How does a binder grip a surface that offers charged side chains, greasy patches and exposed backbone side by side? Charges need partners, nonpolar groups need cover, and backbone hydrogen bonds need close alignment. Here a nanobody faces that problem on a Dabb family protein from Propionibacteriaceae.

Target sequence: MIKHIVAWTFSDGIESEGATVTKSDAGRRVIELLSACADLPGVTAFKLTRPQEGLEASFDLLLESEFTDVDALRAYASHPLHQRAGAFIATVKTGRWAFDYEL

Starting nanobody: QVQLQESGGGLVQAGGSLRLSCAASGGTVSDYAMGWFRQAPGKEREFVAASTSFLGLKYYADSVRGRFTISRDNAKNTVYLEMNSLKPEDTAVYYCAANRDPLWLSRRERSYDFWGQGTQVTVSS

Co-folded model of the target and the binder:
Amino acid sequence: MIKHIVAWTFSDGIESEGATVTKSDAGRRVIELLSACADLPGVTAFKLTRPQEGLEASFDLLLESEFTDVDALRAYASHPLHQRAGAFIATVKTGRWAFDYEL
Amino acid sequence: QVQLQESGGGLVQAGGSLRLSCAASGGTVSDYAMGWFRQAPGKEREFVAASTSFLGLKYYADSVRGRFTISRDNAKNTVYLEMNSLKPEDTAVYYCAANRDPLWLSRRERSYDFWGQGTQVTVSS
């Protein structure tokens, strides 16, 4: 079983699709797109978290997810729904960090 | 501590429908990620469906996908499992379960902290 952890930072006030996207709007849109991926084959657990008031946060969004194996993680990463999320994330992110480990 | 009580089980013919209810007391369903599990005689308890409160994220076991629907009614403090196109293989005791982390969508039994007593569903051929 594989744990897949990803963190992002987002830009504030960027132009996307003819409109100005705030950091908050970017986060909301990314959550919607990634949430569509939560039920893909081999995803066994999924959690998206934004910064919480009064707690330290160096990132704008955190994904914690679990997969049956590495092949399931690869299939998730290449799935059309995930590619759609990745395309939007690429227009709004300023940073991405990932950490995978075996459970 | 939240307490869970399932109802709506019974005998139904193959191809029929049932709706199971899970009423919560001593806690609010919106504070939990909610799941349904089932156990057939002589088998291990298996995952059926799960839902988070936030974003309405849902999991389904492959064997029930497209036939079963998990839903919530926060006003009634109740979670439902709508079961359609029932098969003899769906015969089991159905359990409602709650995970105290309302954001954590999981298929794993050990992620769930609180359990109901179960309700019997029997699907005759």
């Amino acid at each position: 079983m594989i744990k897949h952890i990803v963190a992002w930072t987002f830009s504030d006030g960027i132009e996307s699709e003819g409109a100005t996207v705030t950091k908050s709007d970017a986060g909301r849109r990314v959550i919607e797109l990634l949430s569509a991926c939560a039920d893909l084959p081999g995803v066994t657990a999924f959690k998206l978290t934004r910064p919480q008031e009064g707690l330290e946060a160096s990132f704008d969004l955190l994904l914690e997810s679990e997969f049956t194996d590495v092949d399931a993680l690869r299939a998730y990463a290449s799935h059309p729904l995930h590619q759609r999320a990745g395309a939007f994330i690429a227009t709004v992110k300023t940073g991405r960090w990932a950490f995978d480990y075996e459970l | 501590q939240v307490q869970l009580q399932e109802s709506g089980g019974g005998l139904v013919q193959a191809g029929g429908s049932l709706r199971l209810s899970c009423a919560a007391s001593g806690g609010t369903v919106s504070d939990y990620a909610m799941g349904w599990f089932r156990q057939a005689p002589g088998k291990e308890r298996e995952f059926v469906a799960a839902s988070t409160s936030f974003l309405g994220l849902k999991y389904y076991a492959d064997s029930v996908r497209g036939r079963f629907t998990i839903s919530r009614d926060n006003a009634k403090n109740t979670v439902y499992l709508e079961m359609n196109s029932l098969k003899p293989e769906d015969t089991a005791v159905y359990y409602c379960a709650a995970n105290r982390d309302p954001l954590w969508l999981s298929r794993r039994e050990r992620s769930y902290d609180f359990w109901g007593q179960g309700t019997q569903v029997t699907v005759s051929s």

Numbering runs sequentially along each chain, without an antibody scheme. Every structure and outcome here comes from computation, and nothing is measured in an assay.

The nanobody's CDR2 loop meets a target helix at Ile31, Ser35 and Ala38, near Asp39 in the following loop. CDR3 lies along the target strand carrying Thr44 to Lys47 and reaches Glu64 and Glu66. Each step makes one substitution in the reference, the best design so far, which is initially the starting nanobody.

## Step 1: Leu105 to Phe

What does Leu105 to Phe do in CDR3? Predicted binding is weaker, so leucine stays. Leu105 makes a backbone-to-backbone hydrogen bond with the target's Phe46, whereas the variant cannot be placed with confidence. Phenylalanine has the same backbone groups, but its rigid ring may be hard to accommodate while they stay aligned.

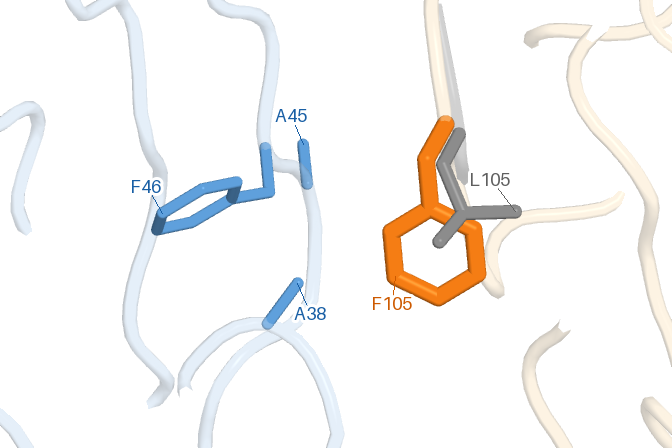
Leu105 to Phe near the target's Ala38, Ala45 and Phe46, with the old side chain gray, the new one orange and target residues blue. The close-ups each come from a single predicted structure, whose polar contacts are dashed; some don't hold up in repeat predictions, and the text doesn't count them.

## Step 2: Arg107 to Lys

How does Arg107 to Lys fare in the same loop? Predicted binding is stronger, and this design becomes the reference. Arginine forms a salt bridge with the target's Asp39, hydrogen-bonds to the backbone of Val43, and both packs against Thr44 and pairs with its backbone. Lysine keeps only that backbone pairing. The contacts do not explain the gain, though a slimmer side chain may fit more easily.

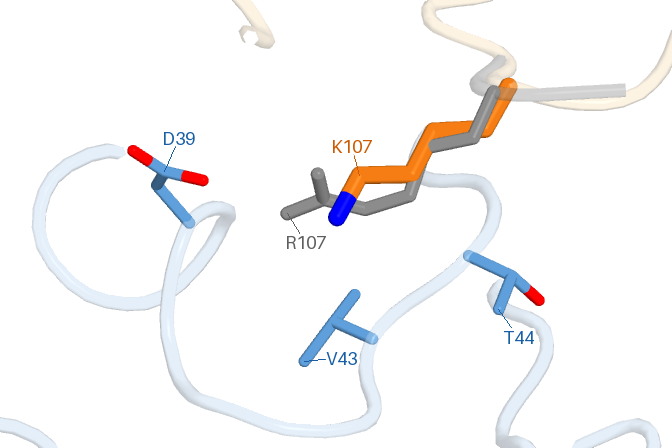
Arg107 to Lys beside the target's Asp39, Val43 and Thr44.

## Step 3: Asp101 to Thr

What follows from Asp101 to Thr, earlier in CDR3? Predicted binding is far weaker, and aspartate is retained. It rests against the target's Lys47 and forms a salt bridge with it; with threonine, no reliable pose emerges. A neutral hydroxyl cannot balance lysine's charge, which suggests that the ion pair matters.

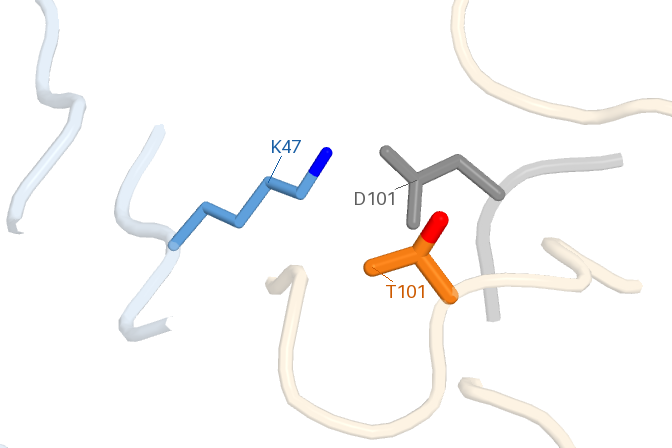
Asp101 to Thr next to the target's Lys47.

## Step 4: Arg108 to Lys

And Arg108 to Lys, which preserves a positive charge in CDR3? The reference stands, because predicted binding is weaker. Both side chains lie against the target's Met1 and form a salt bridge with Glu66. With the same partners before and after, the cause is unclear.

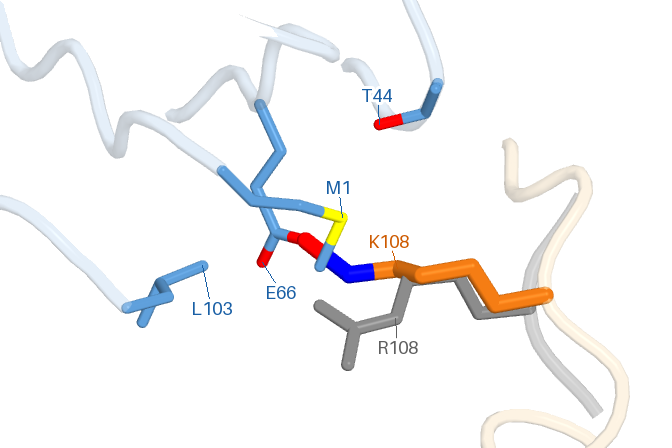
Arg108 to Lys near the target's Met1, Thr44 and Glu66.

## Step 5: Trp104 to Ala

What happens with Trp104 to Ala, in the middle of CDR3? Predicted binding becomes much weaker, so tryptophan stays. Its broad indole ring covers the target's Ala45, Phe46, Lys47, Glu64 and Glu66, and even charged residues have carbon stems that a ring can rest on. Alanine's methyl group presumably cannot replace that cover, and the variant's placement is uncertain.

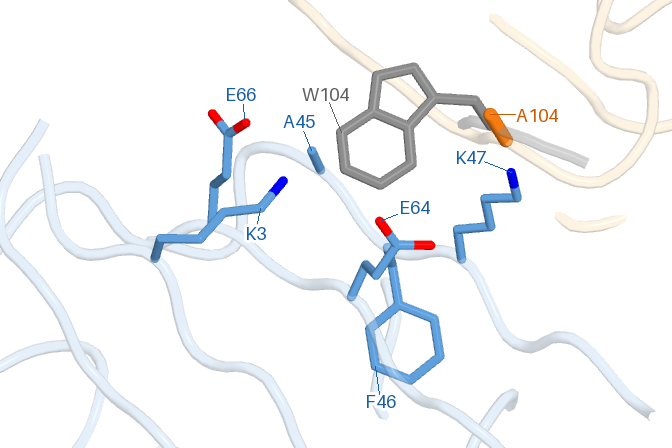
Trp104 to Ala among the target's Ala45, Phe46, Lys47, Glu64 and Glu66.

## Step 6: Lys107 to Phe

How does CDR3 respond to Lys107 to Phe? Predicted binding is far weaker, and lysine remains. The reference pairs its backbone here with the target's Thr44, but the variant finds no dependable pose. Arginine and lysine are both flexible and positive, so a stiff, neutral ring may be a poor match for this spot near the target's Asp39.

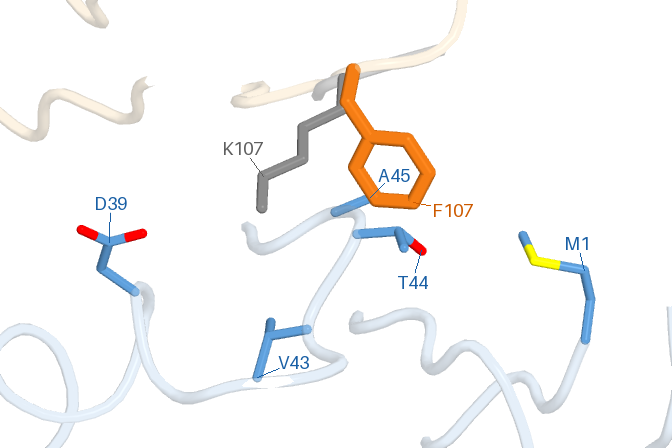
Lys107 to Phe, with the variant laid onto the earlier design's pose, near the target's Asp39, Val43 and Thr44.

## Step 7: Leu103 to Ala

What about Leu103 to Ala, which shortens a CDR3 side chain? The result is stronger predicted binding and a new reference. Leucine leans on the target's Lys47, and alanine still does. The extra carbons seem unnecessary, and removing them may ease the loop's fit, although the unchanged contact cannot confirm that.

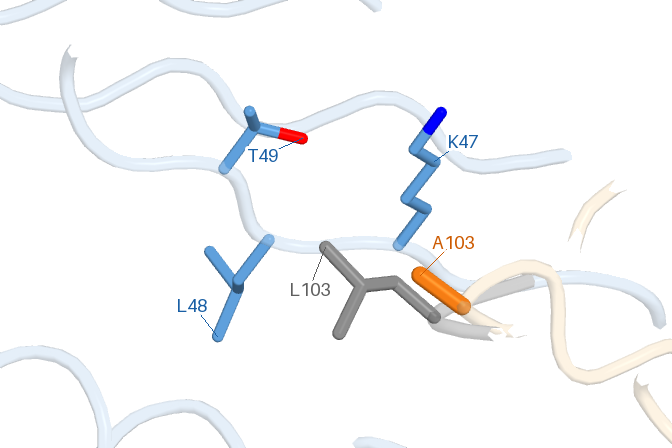
Leu103 to Ala beside the target's Lys47, Leu48 and Thr49.

## Step 8: Leu105 to Asn

Where does Leu105 to Asn take the design? Predicted binding is much weaker, and leucine is kept. Its backbone bond to the target's Phe46 gives way to a complex that cannot be modelled confidently. Asparagine is close to leucine in size but polar, and shielding its amide from water beside a phenyl ring is probably costly.

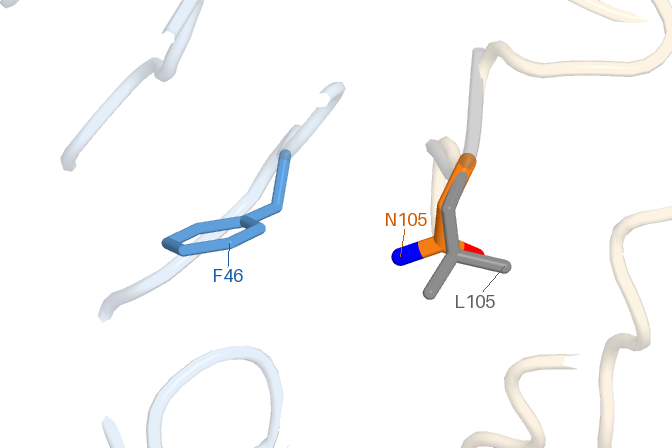
Leu105 to Asn next to the target's Phe46.

## Step 9: Trp104 to Ala

What does Trp104 to Ala do now that its neighbor is Ala103? Predicted binding is again far weaker, leaving the reference unchanged. Tryptophan still spans the target's Ala45 to Lys47, Glu64 and Glu66, and without it the pose is again unresolved. The same result in both backgrounds supports reading this ring as an anchor.

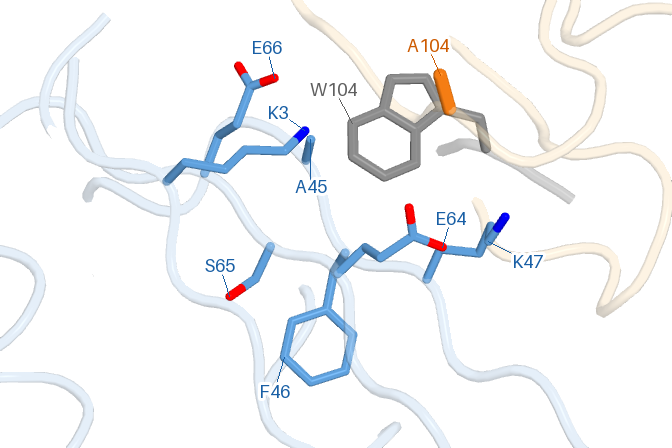
Trp104 to Ala near the target's Lys3, Ala45, Phe46, Lys47, Glu64 and Glu66.

## Step 10: Tyr59 to Thr

Over in CDR2, what comes of Tyr59 to Thr? Predicted binding is far stronger, and the substitution is carried forward. Tyrosine hydrogen-bonds to the backbone of the target's Ala38 and packs against Ala38, Asp39 and Thr44. Threonine concentrates on Asp39, touching it and hydrogen-bonding to it.

The neighbors change too. The nanobody's framework residue Tyr60 gains a backbone hydrogen bond to the target's Asp39, and its Leu105 now packs against the target's Phe46. Removing the large ring plausibly lets both loops settle closer.

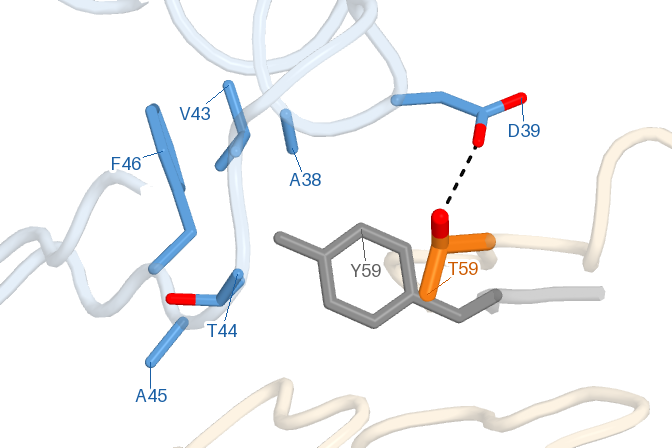
Tyr59 to Thr near the target's Ala38, Asp39, Thr44 and Phe46.

## Step 11: Ser106 to Tyr

How does Ser106 to Tyr play out in CDR3? Serine stays, since predicted binding is far weaker. Serine only grazes the target's Thr44 and Ala45, while tyrosine packs against Ala45. Meanwhile, the nanobody's Asp101 loses its packing with the target's Lys47, and Trp104 loses its packing with Glu66. The added bulk appears to buy a local contact by shifting more valuable ones.

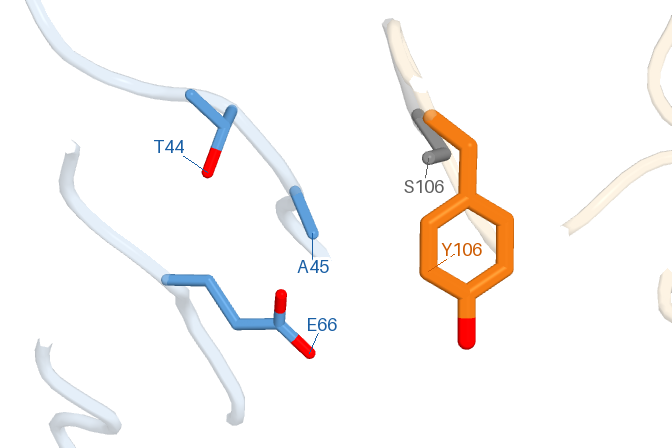
Ser106 to Tyr beside the target's Thr44, Ala45 and Glu66.

## Step 12: Arg108 to Met

What is the effect of Arg108 to Met, which removes a CDR3 charge? Predicted binding is about the same, so the reference keeps arginine. By now Arg108 rests on the target's Met1 without its earlier salt bridge. Methionine touches both Met1 and Thr44, and the nanobody's Arg110 picks up a salt bridge with the target's Glu66. Charge at position 108 therefore looks dispensable here, perhaps because a neighbor can supply it.

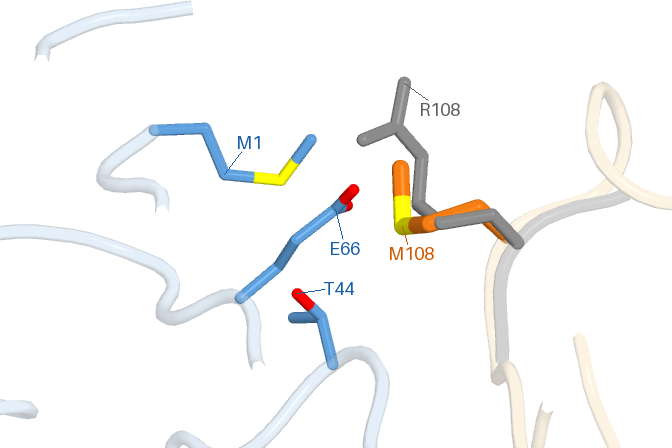
Arg108 to Met near the target's Met1, Thr44 and Glu66.

## Step 13: Leu105 to Ile

What does Leu105 to Ile, a swap between isomers, bring? Predicted binding is weaker, and leucine holds its place. Both residues pack against the target's Phe46 and pair with its backbone, but with isoleucine the nanobody's Leu57 loses touch with that residue. Branching closer to the backbone may disturb this cluster. Together with phenylalanine and asparagine, this suggests that both shape and nonpolar character count.

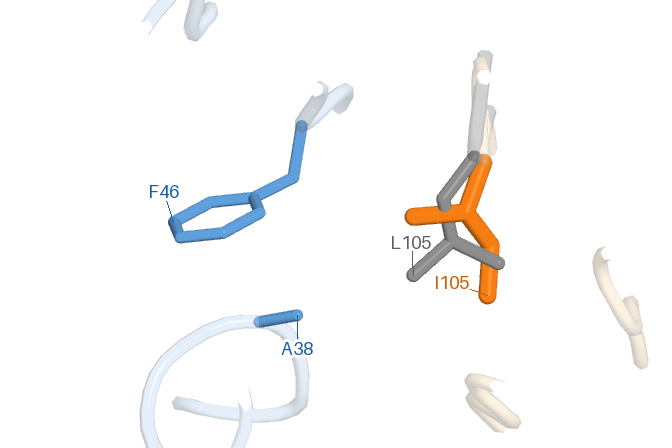
Leu105 to Ile beside the target's Ala38 and Phe46.

## Step 14: Arg110 to Ser

Further along CDR3, what does Arg110 to Ser do? Predicted binding is essentially unchanged, and the substitution is not adopted. Arginine only brushes the target's Met1, and serine makes no lasting contact, so there seems to be little to lose.

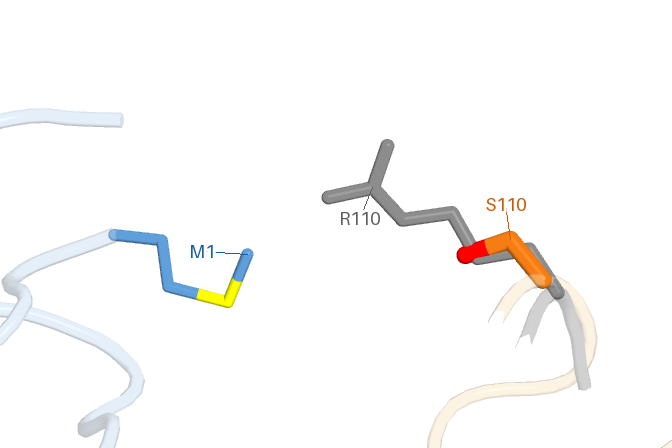
Arg110 to Ser near the target's Met1.

## Step 15: Arg110 to Asn

And Arg110 to Asn at the same position? Predicted binding again holds about level, and arginine remains. Asparagine gives up the faint touch on the target's Met1 and finds no regular partner. This position probably faces mostly solvent, which suits any of these polar side chains.

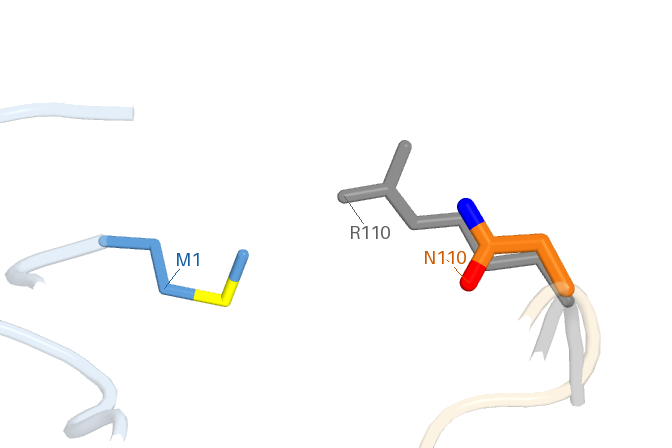
Arg110 to Asn near the target's Met1.

## Step 16: Thr59 to Ser

What changes with Thr59 to Ser, which trims a methyl group from CDR2? Predicted binding is much the same, so threonine stays. Serine still touches the target's Asp39 but loses the hydrogen bond, while the nanobody's Lys107 gains a salt bridge to that aspartate. These changes may offset each other, and small size may be what matters most at position 59.

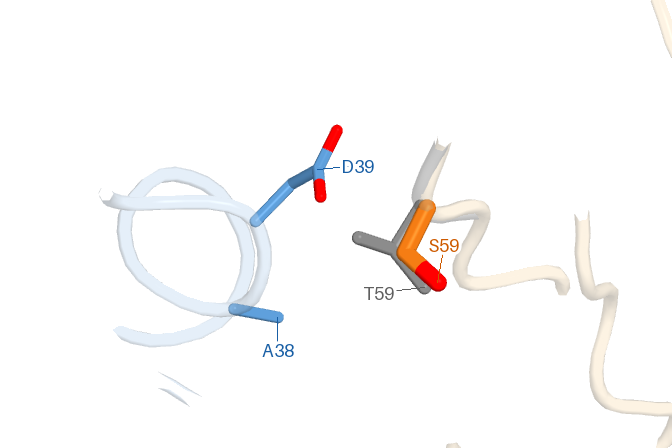
Thr59 to Ser beside the target's Ala38 and Asp39.

## What this target wants

The best design carries Arg107 to Lys, Leu103 to Ala and Tyr59 to Thr. Its predicted binding is far stronger than the starting nanobody's, and its interface is modelled with confidence.

Best design: QVQLQESGGGLVQAGGSLRLSCAASGGTVSDYAMGWFRQAPGKEREFVAASTSFLGLKTYADSVRGRFTISRDNAKNTVYLEMNSLKPEDTAVYYCAANRDPAWLSKRERSYDFWGQGTQVTVSS

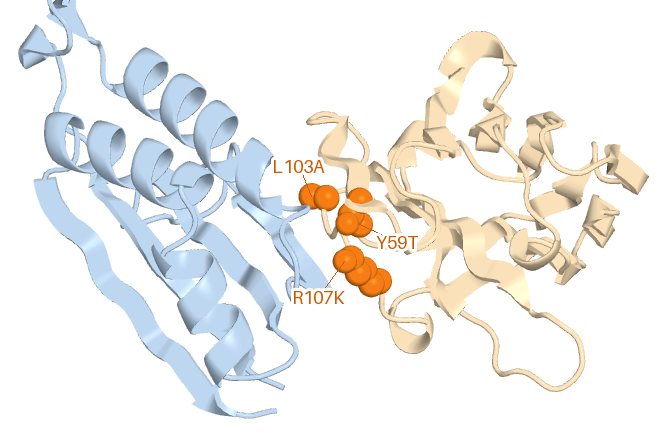
The whole final complex, with the target pale blue, the nanobody pale orange and side chains that differ from the start as orange spheres.

The predictions favor a CDR3 that pairs its backbone with the target's Thr44 and Phe46, through a flexible lysine at 107 and a leucine at 105. They also favor a broad tryptophan at 104 lying across the strands, and an aspartate at 101 facing the target's Lys47.

Small side chains do best around these anchors: alanine at 103, serine at 106, and threonine or serine at 59. The target's Asp39 is then met by position 59, the backbone of Tyr60 and a salt bridge from framework Arg65. The nanobody's Leu55 covers the target's Ile31, and its Leu57 covers Ser35 and Phe46, though none of these supporting residues beyond position 59 is varied.

Position 108 accepts arginine or methionine against the target's Met1, although lysine fares worse in an earlier background, and 110 tolerates smaller polar residues. The predictions argue against shrinking Trp104, neutralizing Asp101, changing the shape or polarity of Leu105, and placing aromatic rings at 59, 106 or 107.